# Designing a nanobody against a Nitrososphaeria DUF3227 protein

The target is a DUF3227 domain-containing protein from a Nitrososphaeria archaeon.

Target sequence: MIGEVPPRDYVERLLRQWLLKLLGNTGLVALEYQLRKVLGKSPYQVFYENPNDLYNAFRTIFGEGAEALLRVLFSTMIREGAIDAPSPDEILVLMRRNDEDARKALLKMLRPSWV

Starting nanobody, numbered sequentially along the chain: QVQLQESGGGLVAAGGSLRLSCAASGNTSGILITGWYRQAPGKERELVASIASDGIIAYADSVKGRFTISRDNAKNTVYLAMASLKPEDTAVYYCAAIVLEPAPYNPNEEEVNNYWGQGTQVTVSS

The two are predicted to dock like this:
Amino acid sequence: MIGEVPPRDYVERLLRQWLLKLLGNTGLVALEYQLRKVLGKSPYQVFYENPNDLYNAFRTIFGEGAEALLRVLFSTMIREGAIDAPSPDEILVLMRRNDEDARKALLKMLRPSWV
Amino acid sequence: QVQLQESGGGLVAAGGSLRLSCAASGNTSGILITGWYRQAPGKERELVASIASDGIIAYADSVKGRFTISRDNAKNTVYLAMASLKPEDTAVYYCAAIVLEPAPYNPNEEEVNNYWGQGTQVTVSS
Repeated sequence: MIGEVPPRDYVERLLRQWLLKLLGNTGLVALEYQLRKVLGKSPYQVFYENPNDLYNAFRTIFGEGAEALLRVLFSTMIREGAIDAPSPDEILVLMRRNDEDARKALLKMLRPSWV
Repeated sequence: QVQLQESGGGLVAAGGSLRLSCAASGNTSGILITGWYRQAPGKERELVASIASDGIIAYADSVKGRFTISRDNAKNTVYLAMASLKPEDTAVYYCAAIVLEPAPYNPNEEEVNNYWGQGTQVTVSS
């Protein structure tokens, strides 16, 4: 897993798990409704397929608050060892890019709990 | 910190209308999503409608076309206009907000907190 793109199922469950920890159940339900309205499909599928599309959905829903929210999410994940990055800003740089190299680099930072 | 106060519940005949209000006070600039939730007796709490900070609105399928969520930023108030009410809409309705705000012991860091109102009863008679 280290240095490889994790399986889709793992990536999708990891994102949902950490959003759940951040927002609680009722907050996550509200975010999922908003994201599905903007994206037309599962936000977790979108994260795996194109993190930039998810980033843009957050921008659409939250405006200038989007990066602050994502920074809290990623800071929590770094602190708990779920993502291997020096800071949330390095993750956000990759999410702002719309290319396959950025997608792979971001997903390779994820640390599965069973590896 | 954010405080939420619901109002506007009551008893109404089927087919009638009500408007609920959720007034927010305190440090409201960090509100990301305000949502209306409801809980009928013996059922789990469910999302009814939500409005995000940039104005994107989403509805549960069961209320789409009948309920309208709106926001008055000058009053820090979110409304739920309920029309064509059915006995199945009978529930306690709760306002809740997801808020991004400075952490209490490290103000250079932010955290996400949930705030709830106390609920307001809506009863639709058949």

All structures and binding changes here are computer predictions, not laboratory measurements.

## 1. A58S

Problem: The binder's A58, in CDR2, rests against target Y33 and Q34. Is A58S predicted to give stronger, weaker or unchanged binding?

Solution: Much weaker predicted binding, with no reliable docking arrangement. The added hydroxyl may be poorly accommodated where a plain methyl group sat.

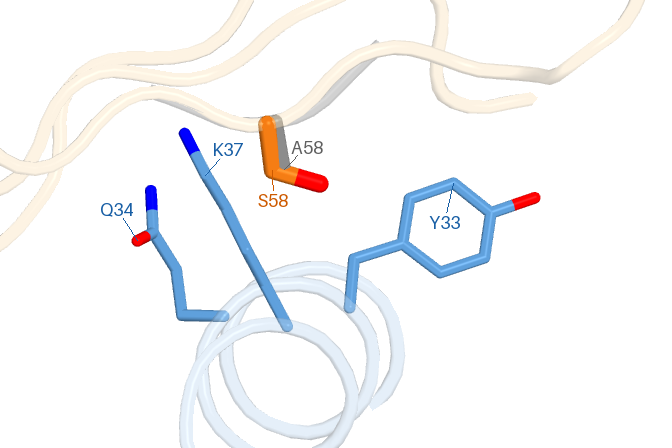
A58S beside target Y33, Q34 and K37, with the old side chain gray, the new one orange and target residues blue. Only one of the repeated predictions is pictured each time, with dashes for its possible hydrogen bonds; the discussion ignores those that don't recur across predictions.

## 2. I51L and E111D

Problem: Binder I51 (CDR2) grazes target Q34, and binder E111 (CDR3) grazes target V72. Is the I51L/E111D design predicted to bind more tightly than the template, the best design so far?

Solution: No; predicted binding is weaker. L51 still grazes Q34, while the shorter D111 has no consistent target contact. Neither substitution can be singled out.

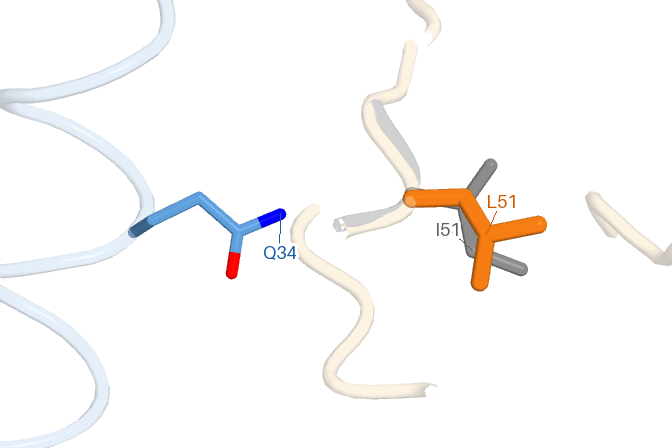
I51L beside target Q34.

## 3. S53G

Problem: Binder S53, in CDR2, hydrogen-bonds to the backbone of target F62. With S53G, would you expect a stronger or weaker binder?

Solution: Far weaker in the model, which cannot place it confidently. Glycine removes the hydroxyl and may make the loop too flexible.

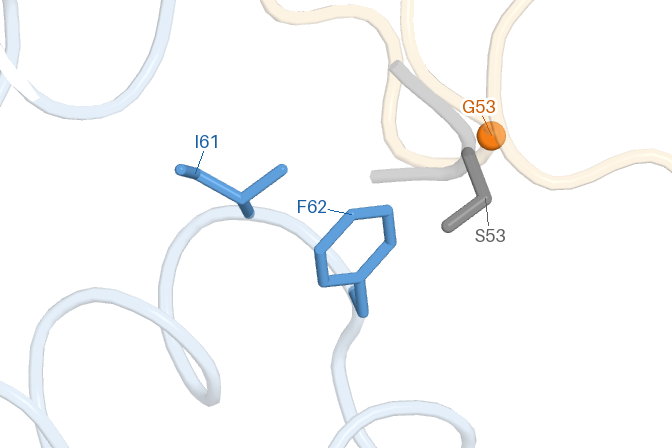
S53G beside target I61 and F62.

## 4. I33G and I56V

Problem: Binder I33 (CDR1) packs against target A30, L31 and F62. Binder I56 (CDR2) contacts target Q34 and T60, its backbone hydrogen-bonding to Q34. What do I33G and I56V do to the modelled interaction?

Solution: They loosen it greatly, leaving no dependable pose. Both remove nonpolar surface, a plausible cause, though their shares are unknown.

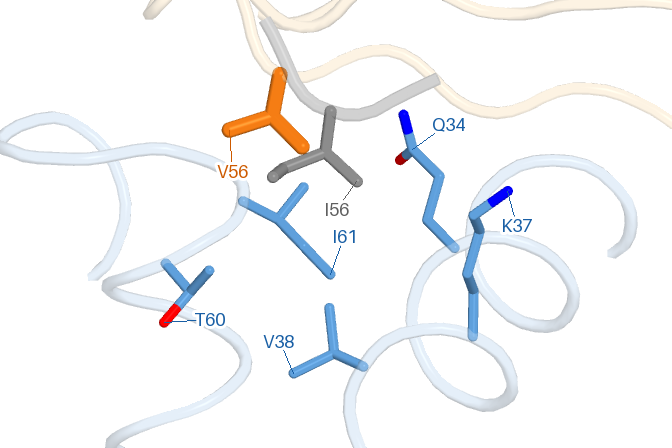
I56V near target Q34, T60 and I61.

## 5. I33V

Problem: I33V takes one carbon from the binder side chain that meets target A30, L31 and F62. How does it look for predicted binding?

Solution: Poor; predicted binding deteriorates. The nanobody docks differently, with V33 against target A68. The original hydrophobic patch seems to need isoleucine's full reach.

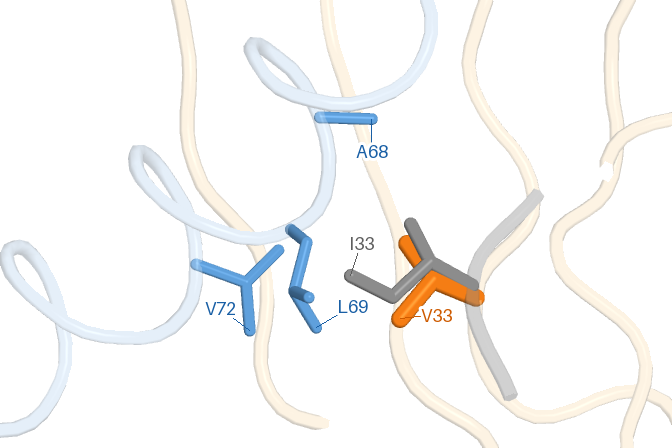
I33V near target A68, L69 and V72, with the old binder laid onto the new pose.

## 6. I57T and A58V

Problem: In the binder's CDR2, the I57 backbone hydrogen-bonds to target K37, and A58 touches target Y33 and Q34. Would I57T with A58V be predicted to mature affinity?

Solution: No, predicted affinity erodes sharply. T57 keeps the backbone bond, and V58 reaches K37 as well as Y33 and Q34. The contacts do not explain the loss.

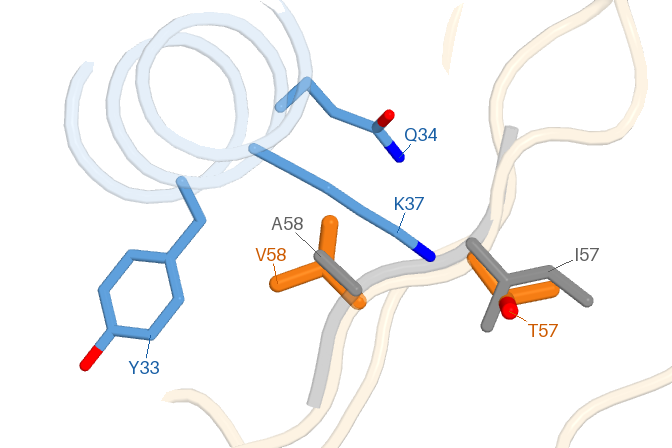
I57T and A58V beside target Y33, Q34 and K37.

## 7. I33Q

Problem: Binder I33 lies against the nonpolar target residues A30, L31 and F62. Sort I33Q by predicted binding: stronger, weaker or no change.

Solution: A much weaker predicted binder, without a convincing pose. Glutamine has the length, but its polar amide probably suits this greasy patch badly.

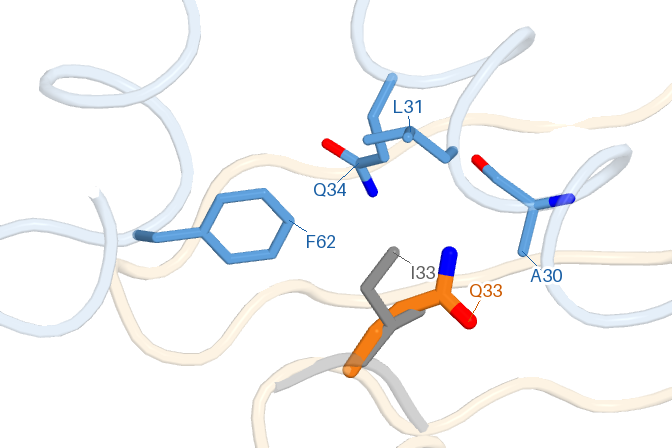
I33Q near target A30, L31 and F62, with the variant laid onto the earlier pose.

## 8. S53F

Problem: S53F puts an aromatic ring where the binder's serine bonds to the target's F62 backbone. Is modelled binding tighter than the template's?

Solution: No; it is modelled as far weaker, and placement is uncertain. Phenylalanine and glycine both lack a hydroxyl, suggesting that serine's hydrogen bond matters.

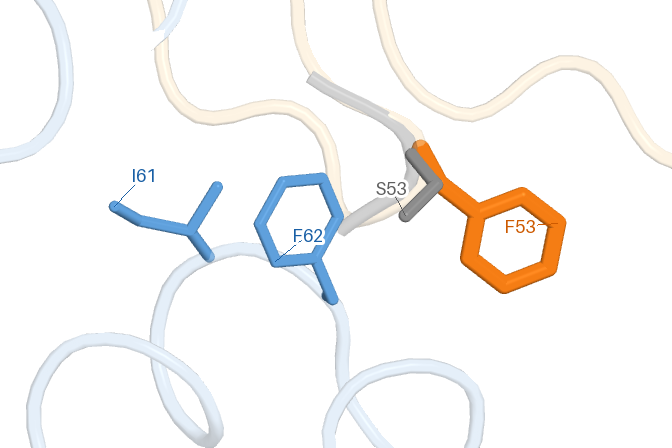
S53F beside target I61 and F62.

## 9. S50Y and L100D

Problem: Binder S50 (CDR2) hydrogen-bonds to target Q34, and binder L100 (CDR3) leans on target A68. Would you expect S50Y with L100D to be stronger or weaker?

Solution: Much weaker by prediction, with no trustworthy complex. Tyrosine may crowd Q34, and aspartate brings charge to a nonpolar contact; either could be responsible.

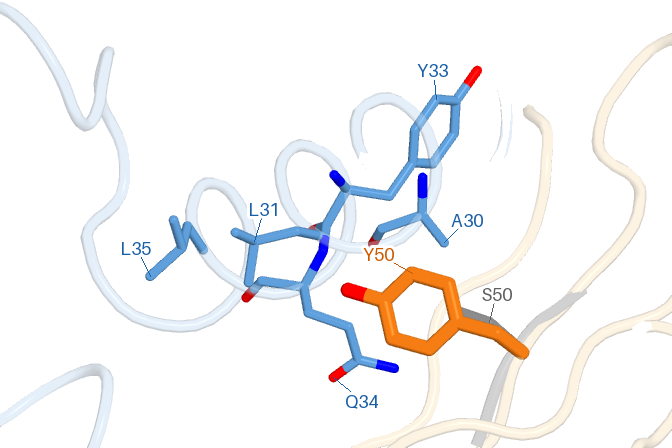
S50Y near target A30, Y33 and Q34, with the variant laid onto the earlier pose.

## 10. I98L

Problem: Binder I98, in CDR3, sits against target G27. Say what I98L does to the predicted interaction.

Solution: It tightens the predicted interaction greatly, and this design becomes the template. L98 packs against target L23 instead. Branching farther from the backbone probably lets it reach this larger hydrophobic partner.

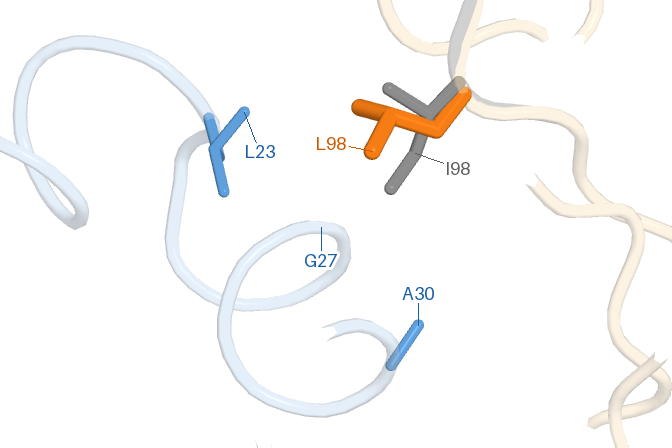
I98L beside target L23, G27 and A30.

## 11. L100I and E111Q

Problem: In the binder's CDR3, L100 contacts target A68 and E111 brushes target V72. How do L100I and E111Q look for computed binding?

Solution: Promising: computed binding improves, and both join the template. The contacts stay the same. Isoleucine may fit better, or losing a charge near V72 may help, but the effects cannot be separated.

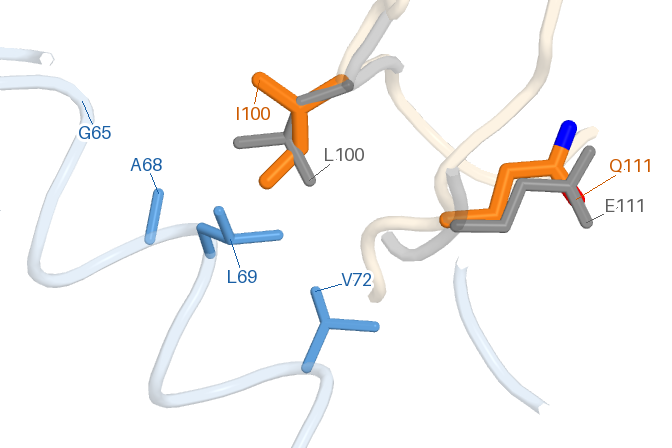
L100I and E111Q near target A68, L69 and V72.

## 12. A58V

Problem: In the current template, binder A58 touches target Y33. Would A58V alone be expected to mature affinity?

Solution: No, expected affinity drops steeply. V58 contacts target Y33, Q34 and K37, as in design 6, and valine alone now suffices for the loss. Its branched side chain may force a poorer fit against this helix despite touching more of it.

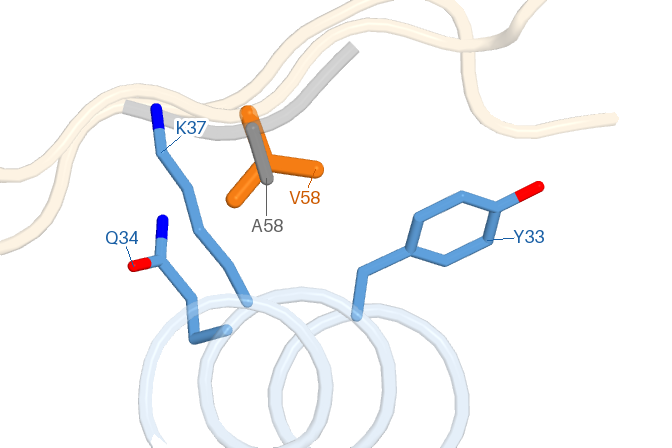
A58V beside target Y33, Q34 and K37.

## 13. V112R

Problem: Binder V112, in CDR3, packs against target L22. Which prediction fits V112R: stronger, weaker or no change?

Solution: Much weaker predicted binding. The pose changes, and R112 finds no stable partner on the target. A long, charged side chain is probably a poor replacement at this hydrophobic contact.

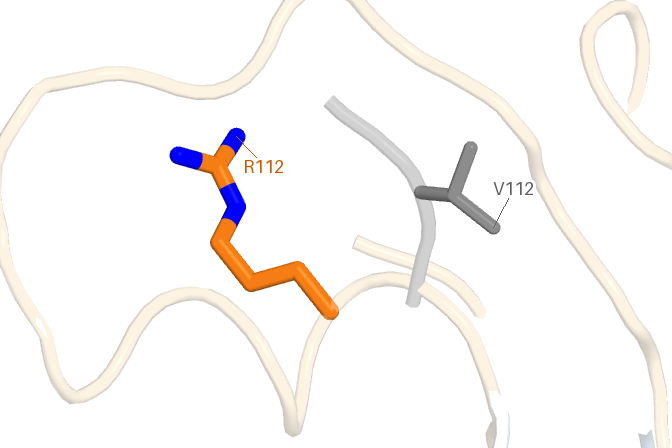
V112R, with the old binder laid onto the new pose and no target residue close enough to draw.

## 14. I51M

Problem: Binder I51 only skims target Q34. Is the I51M design predicted to bind more tightly than the template?

Solution: No; predicted binding is far weaker. M51 skims Q34 too, while binder D54 trades packing on target F62 for a bond to the target's G63 backbone. Since leucine also featured in a loss, isoleucine may help shape CDR2.

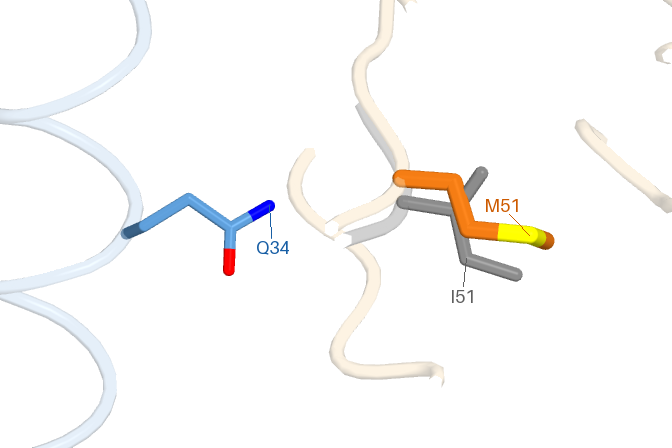
I51M beside target Q34.

## 15. S50R

Problem: Binder S50 makes a hydrogen bond to target Q34. With S50R, would you expect a stronger or weaker binder?

Solution: Far weaker in the prediction, which settles on no clear pose. Arginine can donate hydrogen bonds but, like tyrosine, is probably too large here.

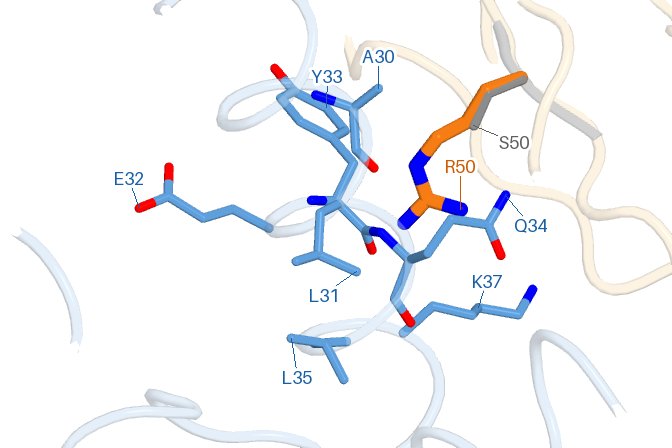
S50R near target A30, Y33 and Q34, with the variant laid onto the earlier pose.

## 16. D54K

Problem: Binder D54, in CDR2, touches target F62 and shares a backbone-to-backbone hydrogen bond with target I61. What does D54K do to the modelled interaction?

Solution: It tightens the modelled interaction, and K54 enters the template. Lysine keeps the backbone bond and lies along target T60, I61, F62 and G63, while binder S53 gains a bond to the I61 backbone. No salt bridge appears, so the gain may come from the longer side chain's packing.

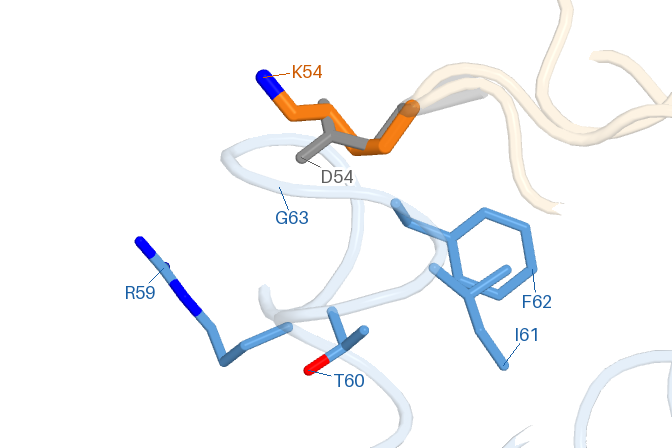
D54K beside target T60, I61, F62 and G63.

## 17. A58F and N114R

Problem: Binder A58 touches target Y33, and binder N114 (CDR3) hydrogen-bonds to the backbone of target L23. How do A58F and N114R look for predicted binding?

Solution: Poor; predicted binding declines. F58 still meets Y33, and R114 keeps the bond while also packing on L23. The contacts offer no clear explanation, and neither substitution is isolated.

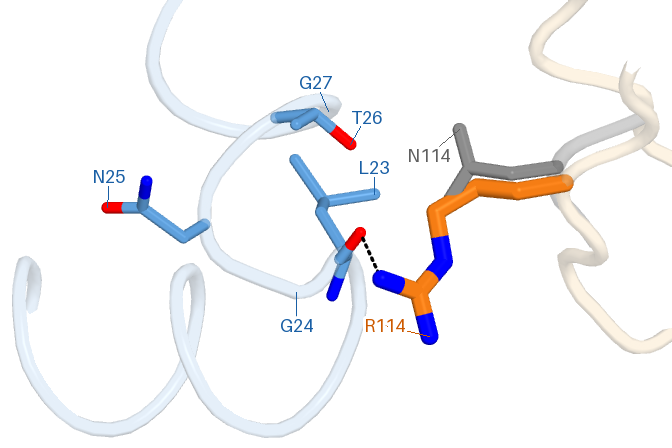
N114R beside target L23, T26 and G27.

## What the predictions favor

The best design carries D54K, I98L, L100I and E111Q. It has a confidently modelled interface and is predicted to bind far better than the starting nanobody.

Final sequence: QVQLQESGGGLVAAGGSLRLSCAASGNTSGILITGWYRQAPGKERELVASIASKGIIAYADSVKGRFTISRDNAKNTVYLAMASLKPEDTAVYYCAALVIEPAPYNPNEEQVNNYWGQGTQVTVSS

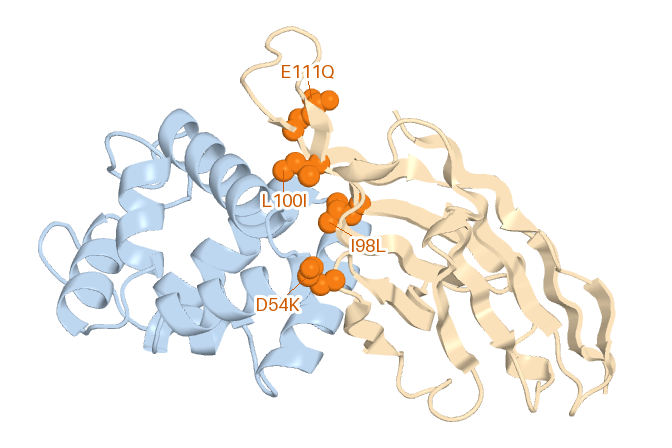
The final complex, with the target pale blue, the binder pale orange and substituted side chains as orange spheres.

The predictions favor closely fitting aliphatic side chains on the target's nonpolar helical surface: binder I33 on target A30 and F62, L98 on target L23, and I100 on target A68 and L69. Binder L32 on target F62 and L69, and framework Y37 and W116 on target T26, also contribute contacts but were never varied.

In CDR2, the predictions favor small hydrogen-bonding serines at 50 and 53, facing target Q34 and the I61 backbone. They also favor alanine at 58 against target Y33, isoleucine at 51, and lysine's long chain at 54 along target T60 to G63.

The changes to avoid are a shorter or polar residue at binder position 33, bulk at 50, loss of the hydroxyl at 53, serine or valine at 58, methionine at 51 and arginine at 112. Against this target, extra contacts alone do not ensure better predicted binding.